Engineer: The target is a DUF1652 domain-containing protein: MLSTLELRSIIESSFLPMRCQCTQAQDHSLTVRVFDRTSDRVDLTVTGINTQQLTSSRAISNLIAGLREDLKHQHLKQPRRANNSF

The starting nanobody, numbered sequentially along its chain, is: QWQLVESGGGLVQAGGSLRLSCTASGFTIRNLFMGWYRQTAGNEREWVAFIILPDFITYADSVKGRFTISRDNAKNTVYLQMNSLKPEDTAVYYCATSETTERGREAYWGQGTPVTVSS

Here is the predicted structure of the unmutated complex.
Amino acid sequence: MLSTLELRSIIESSFLPMRCQCTQAQDHSLTVRVFDRTSDRVDLTVTGINTQQLTSSRAISNLIAGLREDLKHQHLKQPRRANNSF
Amino acid sequence: QWQLVESGGGLVQAGGSLRLSCTASGFTIRNLFMGWYRQTAGNEREWVAFIILPDFITYADSVKGRFTISRDNAKNTVYLQMNSLKPEDTAVYYCATSETTERGREAYWGQGTPVTVSS
Repeated sequence: MLSTLELRSIIESSFLPMRCQCTQAQDHSLTVRVFDRTSDRVDLTVTGINTQQLTSSRAISNLIAGLREDLKHQHLKQPRRANNSF
Repeated sequence: QWQLVESGGGLVQAGGSLRLSCTASGFTIRNLFMGWYRQTAGNEREWVAFIILPDFITYADSVKGRFTISRDNAKNTVYLQMNSLKPEDTAVYYCATSETTERGREAYWGQGTPVTVSS
């Protein structure tokens, strides 16, 4: 079973070169923030990620795929600028 | 000081293979994030593959089944075996590690090794 630190490292690494911060809330859920490539603007925030079911590589990969899809959806909503191109 | 040195790039015909190497100095790569990225002129760096922990490996969809990342802890080296190469794989390939900062996880880059795949 992966530790919380290991799980956070996998999630954060999945968004490089975009800067990503994964933190643990007081209720032990995870919060993921993915930042704009060139500024400190936050492009995605997801809170309340339950870690109890994250017990296999497949489960972790499915979480990451969902977060990437959420990020893609957020980018489609934003006004386009050269520094924010997909 | 930390240093990442990529090697193994060159010119290869479509359908061919290359193995890239990235040797680290100043730190031990065991269990750390190590990734491969590539960049064409005028474009941002594109993720290709990474390895973290003993055996968490993932690939970009465009290279799955053709590229394999691996790590040799004794040599402090990560590899990218590239098979069935296509002209669109032409790029400068970069090795990266990462570190957690108070602003989140950030990449630390090597200097890159150019790969050209001719048709």

Analyst: Every structure and every effect on binding here is computed rather than measured.

Engineer: Is changing the binder's Arg103 to Glu and Arg105 to Met an upgrade or a downgrade?

Analyst: A predicted downgrade. Arg103 has a salt bridge to target Asp40 and a backbone hydrogen bond to Arg19, whereas Glu holds no lasting contact. Arg105 pairs with target Glu12 and hydrogen-bonds to Ser9 and Cys20, whereas Met only rests against Glu12. The binder also shifts. Losing both charge pairs probably hurts, though their effects cannot be separated.

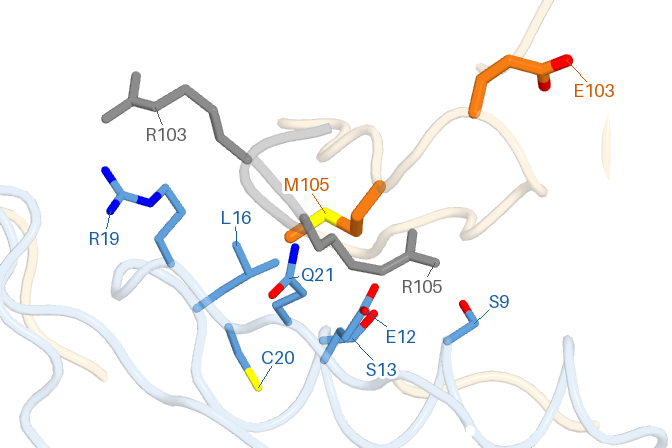
Arg103 to Glu and Arg105 to Met, with old side chains gray, new ones orange, and target residues, including Glu12 and Arg19, blue. In every panel, a dashed line is a polar contact in that particular model; the text goes by what most predictions agree on, which may be fewer bonds.

Engineer: How does Asp55 to Gly with Glu106 to Asn compare with the starting binder?

Analyst: It probably underperforms. Position 55 has no stable contact either way, but Asn106 gives up the glutamate's contact with target Arg19, and the binder repositions. Removing a negative charge beside that arginine may contribute, as may a looser loop with glycine.

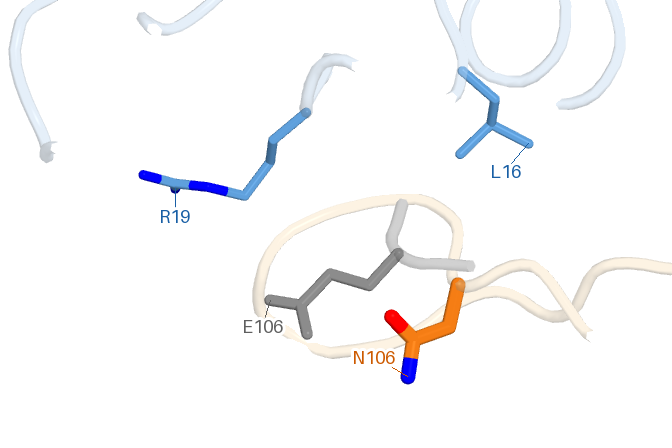
Glu106 to Asn, with target Leu16 and Arg19.

Engineer: Is the interaction likely to be reinforced by Phe33 to Leu and Tyr59 to Arg in the binder?

Analyst: Yes, the prediction is that it is reinforced, and both substitutions carry forward. In CDR1, Phe33 lies against target Ser13 and Leu16, while Leu meets Ser9, Ile10 and Ser13 along a helix. Arg59, in CDR2, only grazes target Ser57 and Ser61, where Tyr has no steady contact. In the binder's framework, Tyr37 gains a hydrogen bond to the backbone of target Ser13, and Trp47 reaches target Ser14 and Ile64. The smaller leucine may let the helix settle closer, but neither substitution is tested alone.

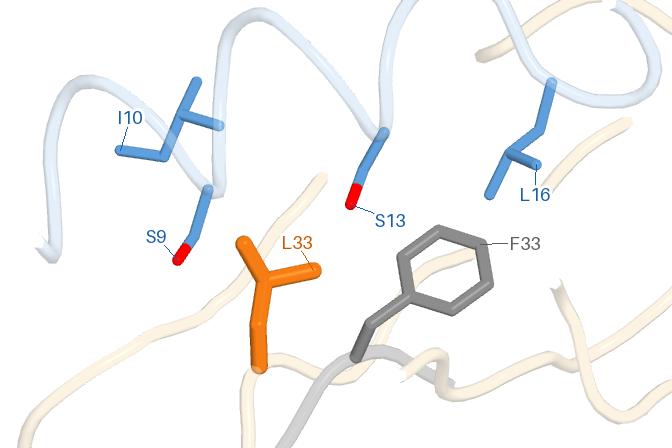
Phe33 to Leu, with target Ser9, Ile10, Ser13 and Leu16.

Engineer: Does Thr58 to Ile make this a better binder?

Analyst: Yes, it is predicted to. This CDR2 threonine hydrogen-bonds to target Ser57. Isoleucine trades that bond for a seat among target Ile10, Ser57, Ile60 and Ser61. It is branched like threonine but larger and nonpolar, which probably suits the two target isoleucines. The best design so far now carries Leu33, Ile58 and Arg59.

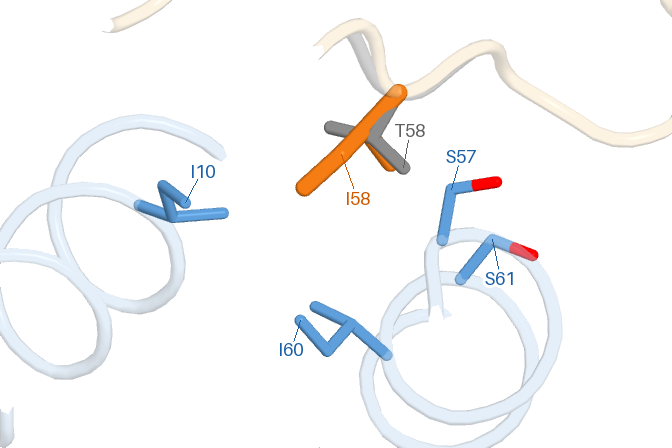
Thr58 to Ile, with target Ile10, Ser57, Ile60 and Ser61.

Engineer: Any binding penalty from Thr100 to Arg and Arg105 to Phe, both in CDR3?

Analyst: Yes, a predicted penalty. Thr100 brushes target Glu12, while Arg100 finds no steady partner. Phe105 touches only target Leu16, giving up the arginine's salt bridge to Glu12 and its contacts with Ser9, Ser13 and Cys20. The new arginine does not replace the lost charge pair here.

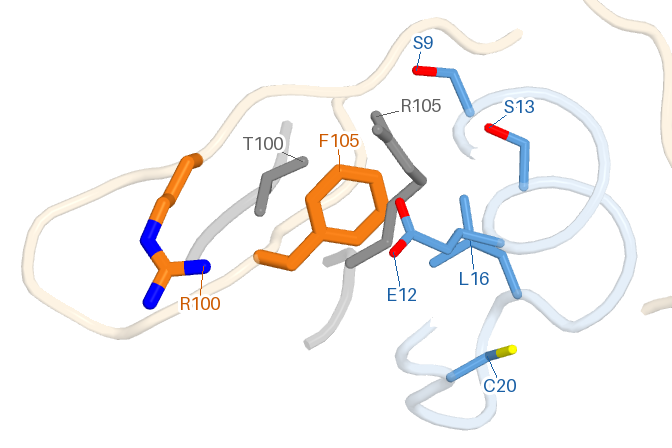
Thr100 to Arg and Arg105 to Phe, with target Glu12, Leu16 and Cys20.

Engineer: Does Arg105 to Phe alone give a better or a worse binder?

Analyst: A worse one, as modelled. The ring lies against target Glu12, Ser13 and Leu16, but the salt bridge to Glu12 and the backbone hydrogen bond with Cys20 are gone. Nonpolar contact seems a poor exchange for those polar links.

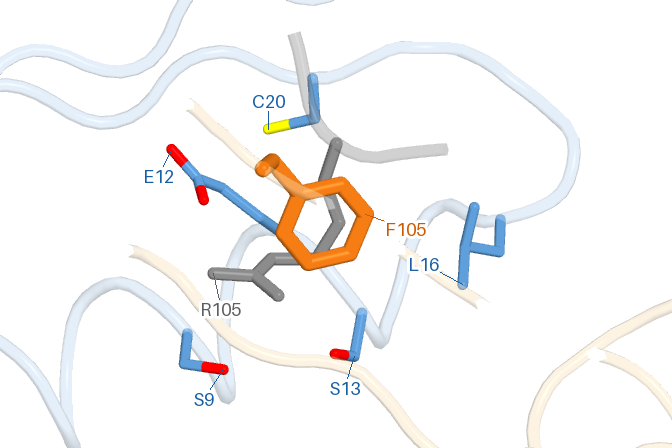
Arg105 to Phe, with target Glu12, Ser13, Leu16 and Cys20.

Engineer: Is the binder with Ile52 to Leu and Ala107 to Val an upgrade or a downgrade?

Analyst: A large predicted downgrade. In CDR2, Ile52 touches target Glu6 and Ile10, while Leu keeps only Glu6, perhaps because its branch sits farther from the backbone. In CDR3, position 107 meets target Leu16 as either Ala or Val. Binder Glu46 also loses its salt bridge to target Arg68. This step alone cannot apportion the damage.

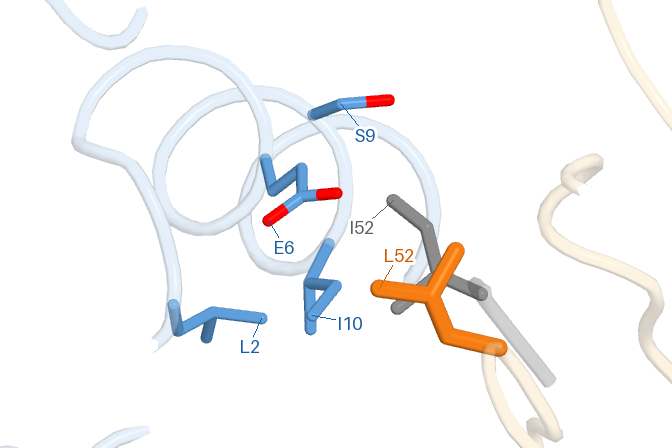
Ile52 to Leu, with target Leu2, Glu6, Ser9 and Ile10.

Engineer: Evaluate Ala107 to Val by itself against the best design so far.

Analyst: It probably underperforms. Valine still touches target Leu16, but binder Glu46, Ile52 and Glu102 lose their links to target Arg68, Ile10 and Gln21, respectively. The extra bulk may nudge the binder out of place. The drop is smaller than in the previous step, suggesting that Leu52 adds its own cost there.

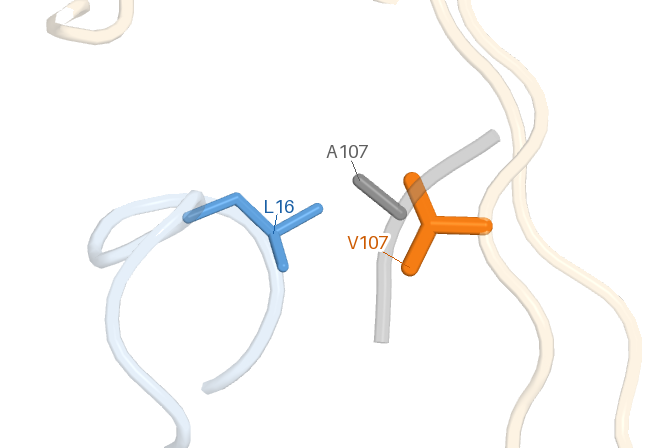
Ala107 to Val, with target Leu16.

Engineer: Is the interaction likely to be reinforced by returning binder Arg59 to Tyr, together with Arg105 to Phe?

Analyst: No, it is expected to be undermined. Either residue at 59 only skims target Ser61. Phe105 again lies against target Glu12, Ser13 and Leu16 without a salt bridge. Since Phe105 is unfavorable alone, this says little about position 59.

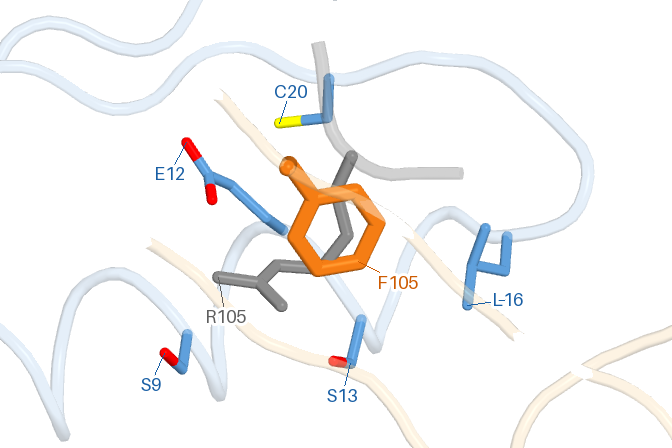
Arg105 to Phe, with target Ser9, Glu12, Ser13 and Leu16.

Engineer: Does Phe50 to His make this a better binder?

Analyst: No, a far worse one by prediction. Both rings at this CDR2 position touch target Ile10, Ser13 and Ser14, so those contacts do not explain the drop. Histidine is more polar and may be costly to bury beside Ile10. Elsewhere, binder Ile52 parts from target Ile10, and binder Glu102 from target Gln21.

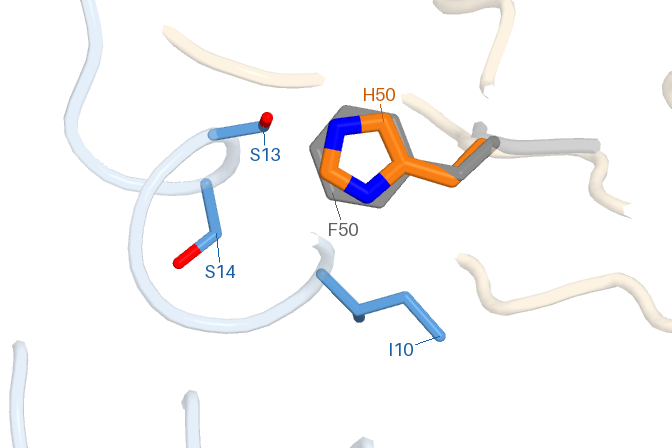
Phe50 to His, with target Ile10, Ser13 and Ser14.

Engineer: Any binding penalty from Arg105 to Tyr with Glu106 to Arg in the binder?

Analyst: Yes, a large computed penalty. Tyr105 hydrogen-bonds to target Ser13 and touches Leu16, but loses the links to Glu12 and Cys20. Glu106 rests against target Arg19, whereas Arg106 has no lasting contact and may be repelled. Together the substitutions appear to spoil the charge match between CDR3 and the target.

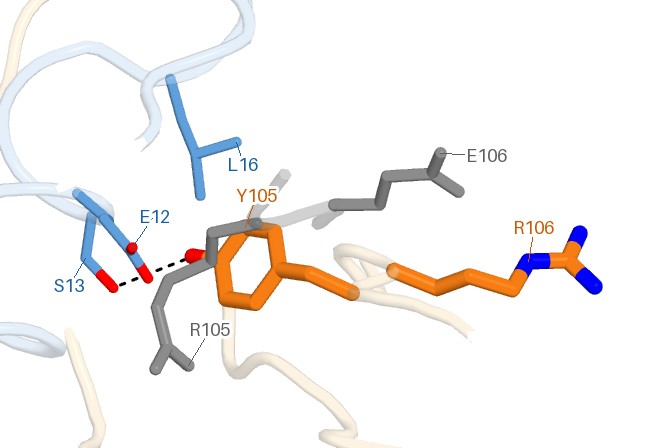
Arg105 to Tyr and Glu106 to Arg, with the old binder overlaid on the new pose beside target Glu12, Ser13 and Leu16.

Engineer: Assess whether Pro54 to Ser gives a better or a worse binder.

Analyst: Neither; predicted binding stays comparable. Neither residue at this CDR2 position engages the target steadily, and the loop apparently tolerates losing proline's rigidity. The best design so far keeps Pro54.

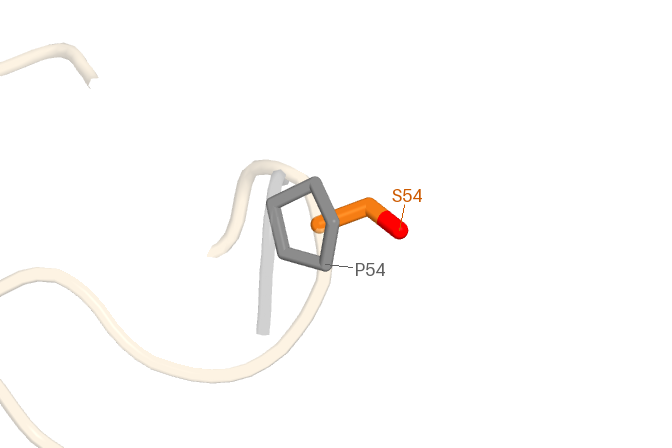
Pro54 to Ser, with no target residue near enough to be drawn.

Engineer: Is the binder with Leu53 to Gly and Ser98 to Thr an upgrade or a downgrade?

Analyst: Neither; a predicted sideways move, and it is not kept. Glycine loses most of leucine's contact with target Glu6. In CDR3, Thr98 preserves serine's hydrogen bond to target Ser13 and adds contact with Leu16, while binder Arg103 loses its salt bridge to target Asp40. Gains and losses may cancel, or each may be minor.

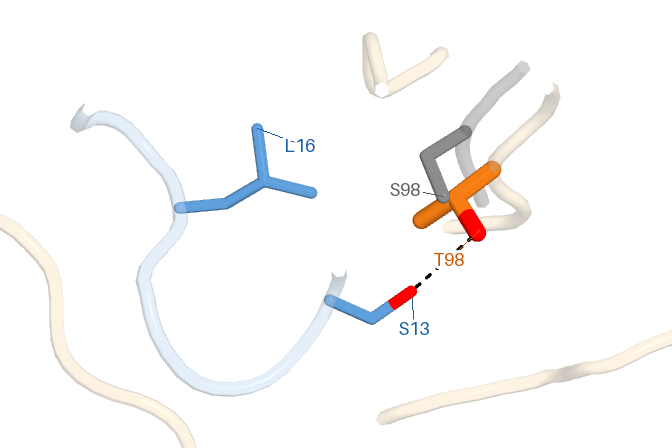
Ser98 to Thr, with target Ser13 and Leu16.

Engineer: How does Ser98 to Thr with Thr100 to Arg compare with the best design so far?

Analyst: It probably matches it, so neither substitution is adopted. Thr98 again keeps the bond to target Ser13 and reaches Leu16. Arg100 turns a faint contact with target Glu12 into a salt bridge, but sits near the like charge of target Arg8. CDR3 also loses bonds to target Cys20, Gln21 and Asp40, which may offset the gain.

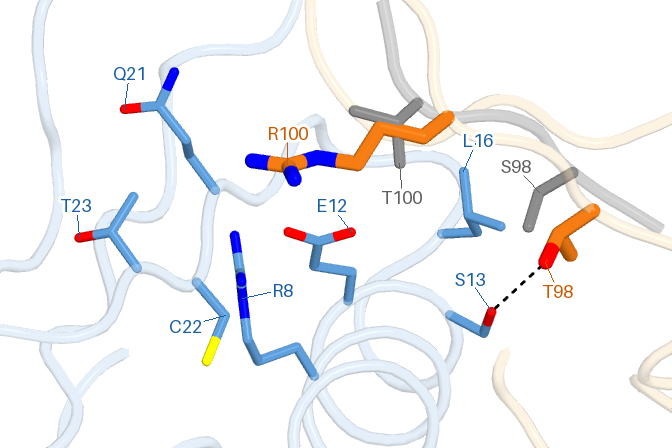
Ser98 to Thr and Thr100 to Arg, with target Arg8, Glu12, Ser13 and Leu16.

Engineer: Are Ser98 to Glu and Gly104 to Asp in CDR3 likely to reinforce the interaction?

Analyst: No, they are predicted to undermine it severely. Glu98 keeps the hydrogen bond to target Ser13 and adds Leu16, while Asp104 loses glycine's light touch on target Cys20 and Gln21. The bonds from binder Glu46 and Glu102 also disappear. These changes hardly explain so large a drop. The loop may need glycine's flexibility, or the added negative charges may be poorly accommodated.

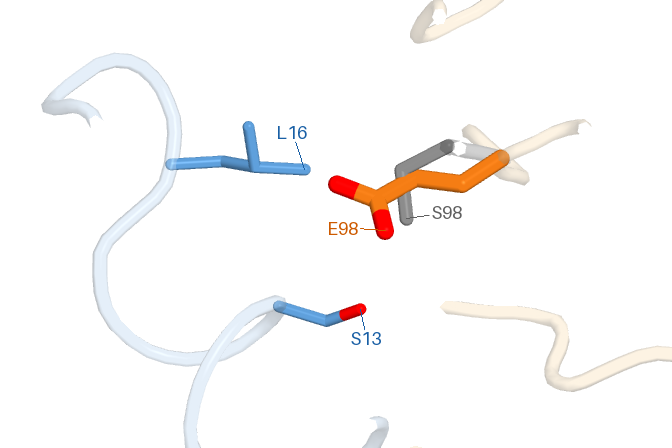
Ser98 to Glu, with target Ser13 and Leu16.

Engineer: Does Ile57 to Thr make this a better binder?

Analyst: No, it is modelled as about the same, and Ile57 stays. Either side chain at this CDR2 position only brushes target Ser57, so its polarity seems to matter little. Binder Ile58 loses contact with target Ile10 without evident cost.

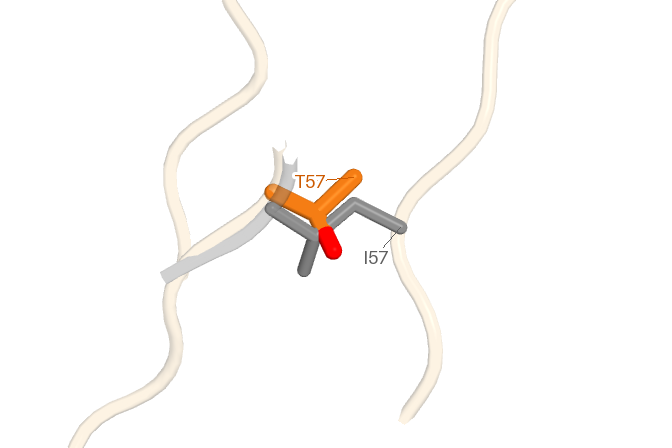
Ile57 to Thr, with no target residue close enough to show.

Engineer: Do Arg103 to Tyr and Arg105 to Phe give a better or a worse binder?

Analyst: A worse binder, according to the prediction. Tyr103 loses the arginine's links to target Arg19 and Asp40, and Phe105 lies against target Glu12, Ser13 and Leu16 with no charge to pair. Phe105 is already unfavorable alone, so the share due to Tyr103 is unclear.

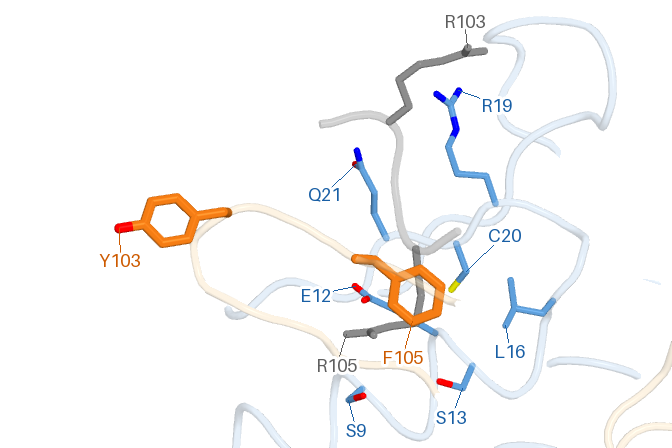
Arg103 to Tyr and Arg105 to Phe, with target Glu12, Leu16, Arg19 and Cys20.

Engineer: Which design is best overall?

Analyst: The one carrying Phe33 to Leu, Thr58 to Ile and Tyr59 to Arg, predicted to bind far better than the start, with a confidently modelled interface: QWQLVESGGGLVQAGGSLRLSCTASGFTIRNLLMGWYRQTAGNEREWVAFIILPDFIIRADSVKGRFTISRDNAKNTVYLQMNSLKPEDTAVYYCATSETTERGREAYWGQGTPVTVSS

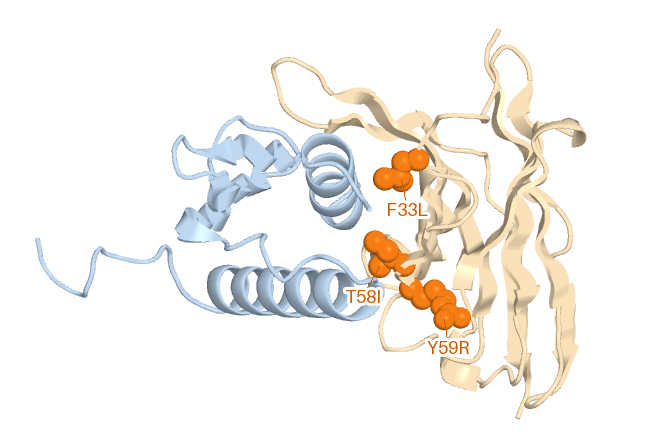
The whole final complex, with the target pale blue, the binder pale orange and the side chains that differ from the start as orange spheres.

Engineer: What does this target want from a binder?

Analyst: The predictions favor well-fitted nonpolar side chains over the target's helices, around Ile10, Ser13, Ser14, Ile60 and Ile64. The binder supplies Leu33, Trp47, Phe50, Ile52, Phe56 and Ile58. The evidence is cleanest for Ile over Thr at 58 and Phe over His at 50, while the gain with Leu33 is seen only alongside Arg59.

They also favor matched charges in CDR3, above all Arg105 against target Glu12, since every variant lacking that arginine fares worse. Binder Glu106 beside target Arg19 looks worth keeping, as do binder Arg103 and Gly104, though none is changed alone. Position 107 prefers the small Ala to Val against target Leu16.

The predictions argue against uncharged residues at binder position 105, a polar ring at 50, Leu at 52 alongside Val107, and acidic residues placed together at 98 and 104. Binder positions 54 and 57, which have little or no contact with the target, accept a small polar side chain with no clear gain or loss.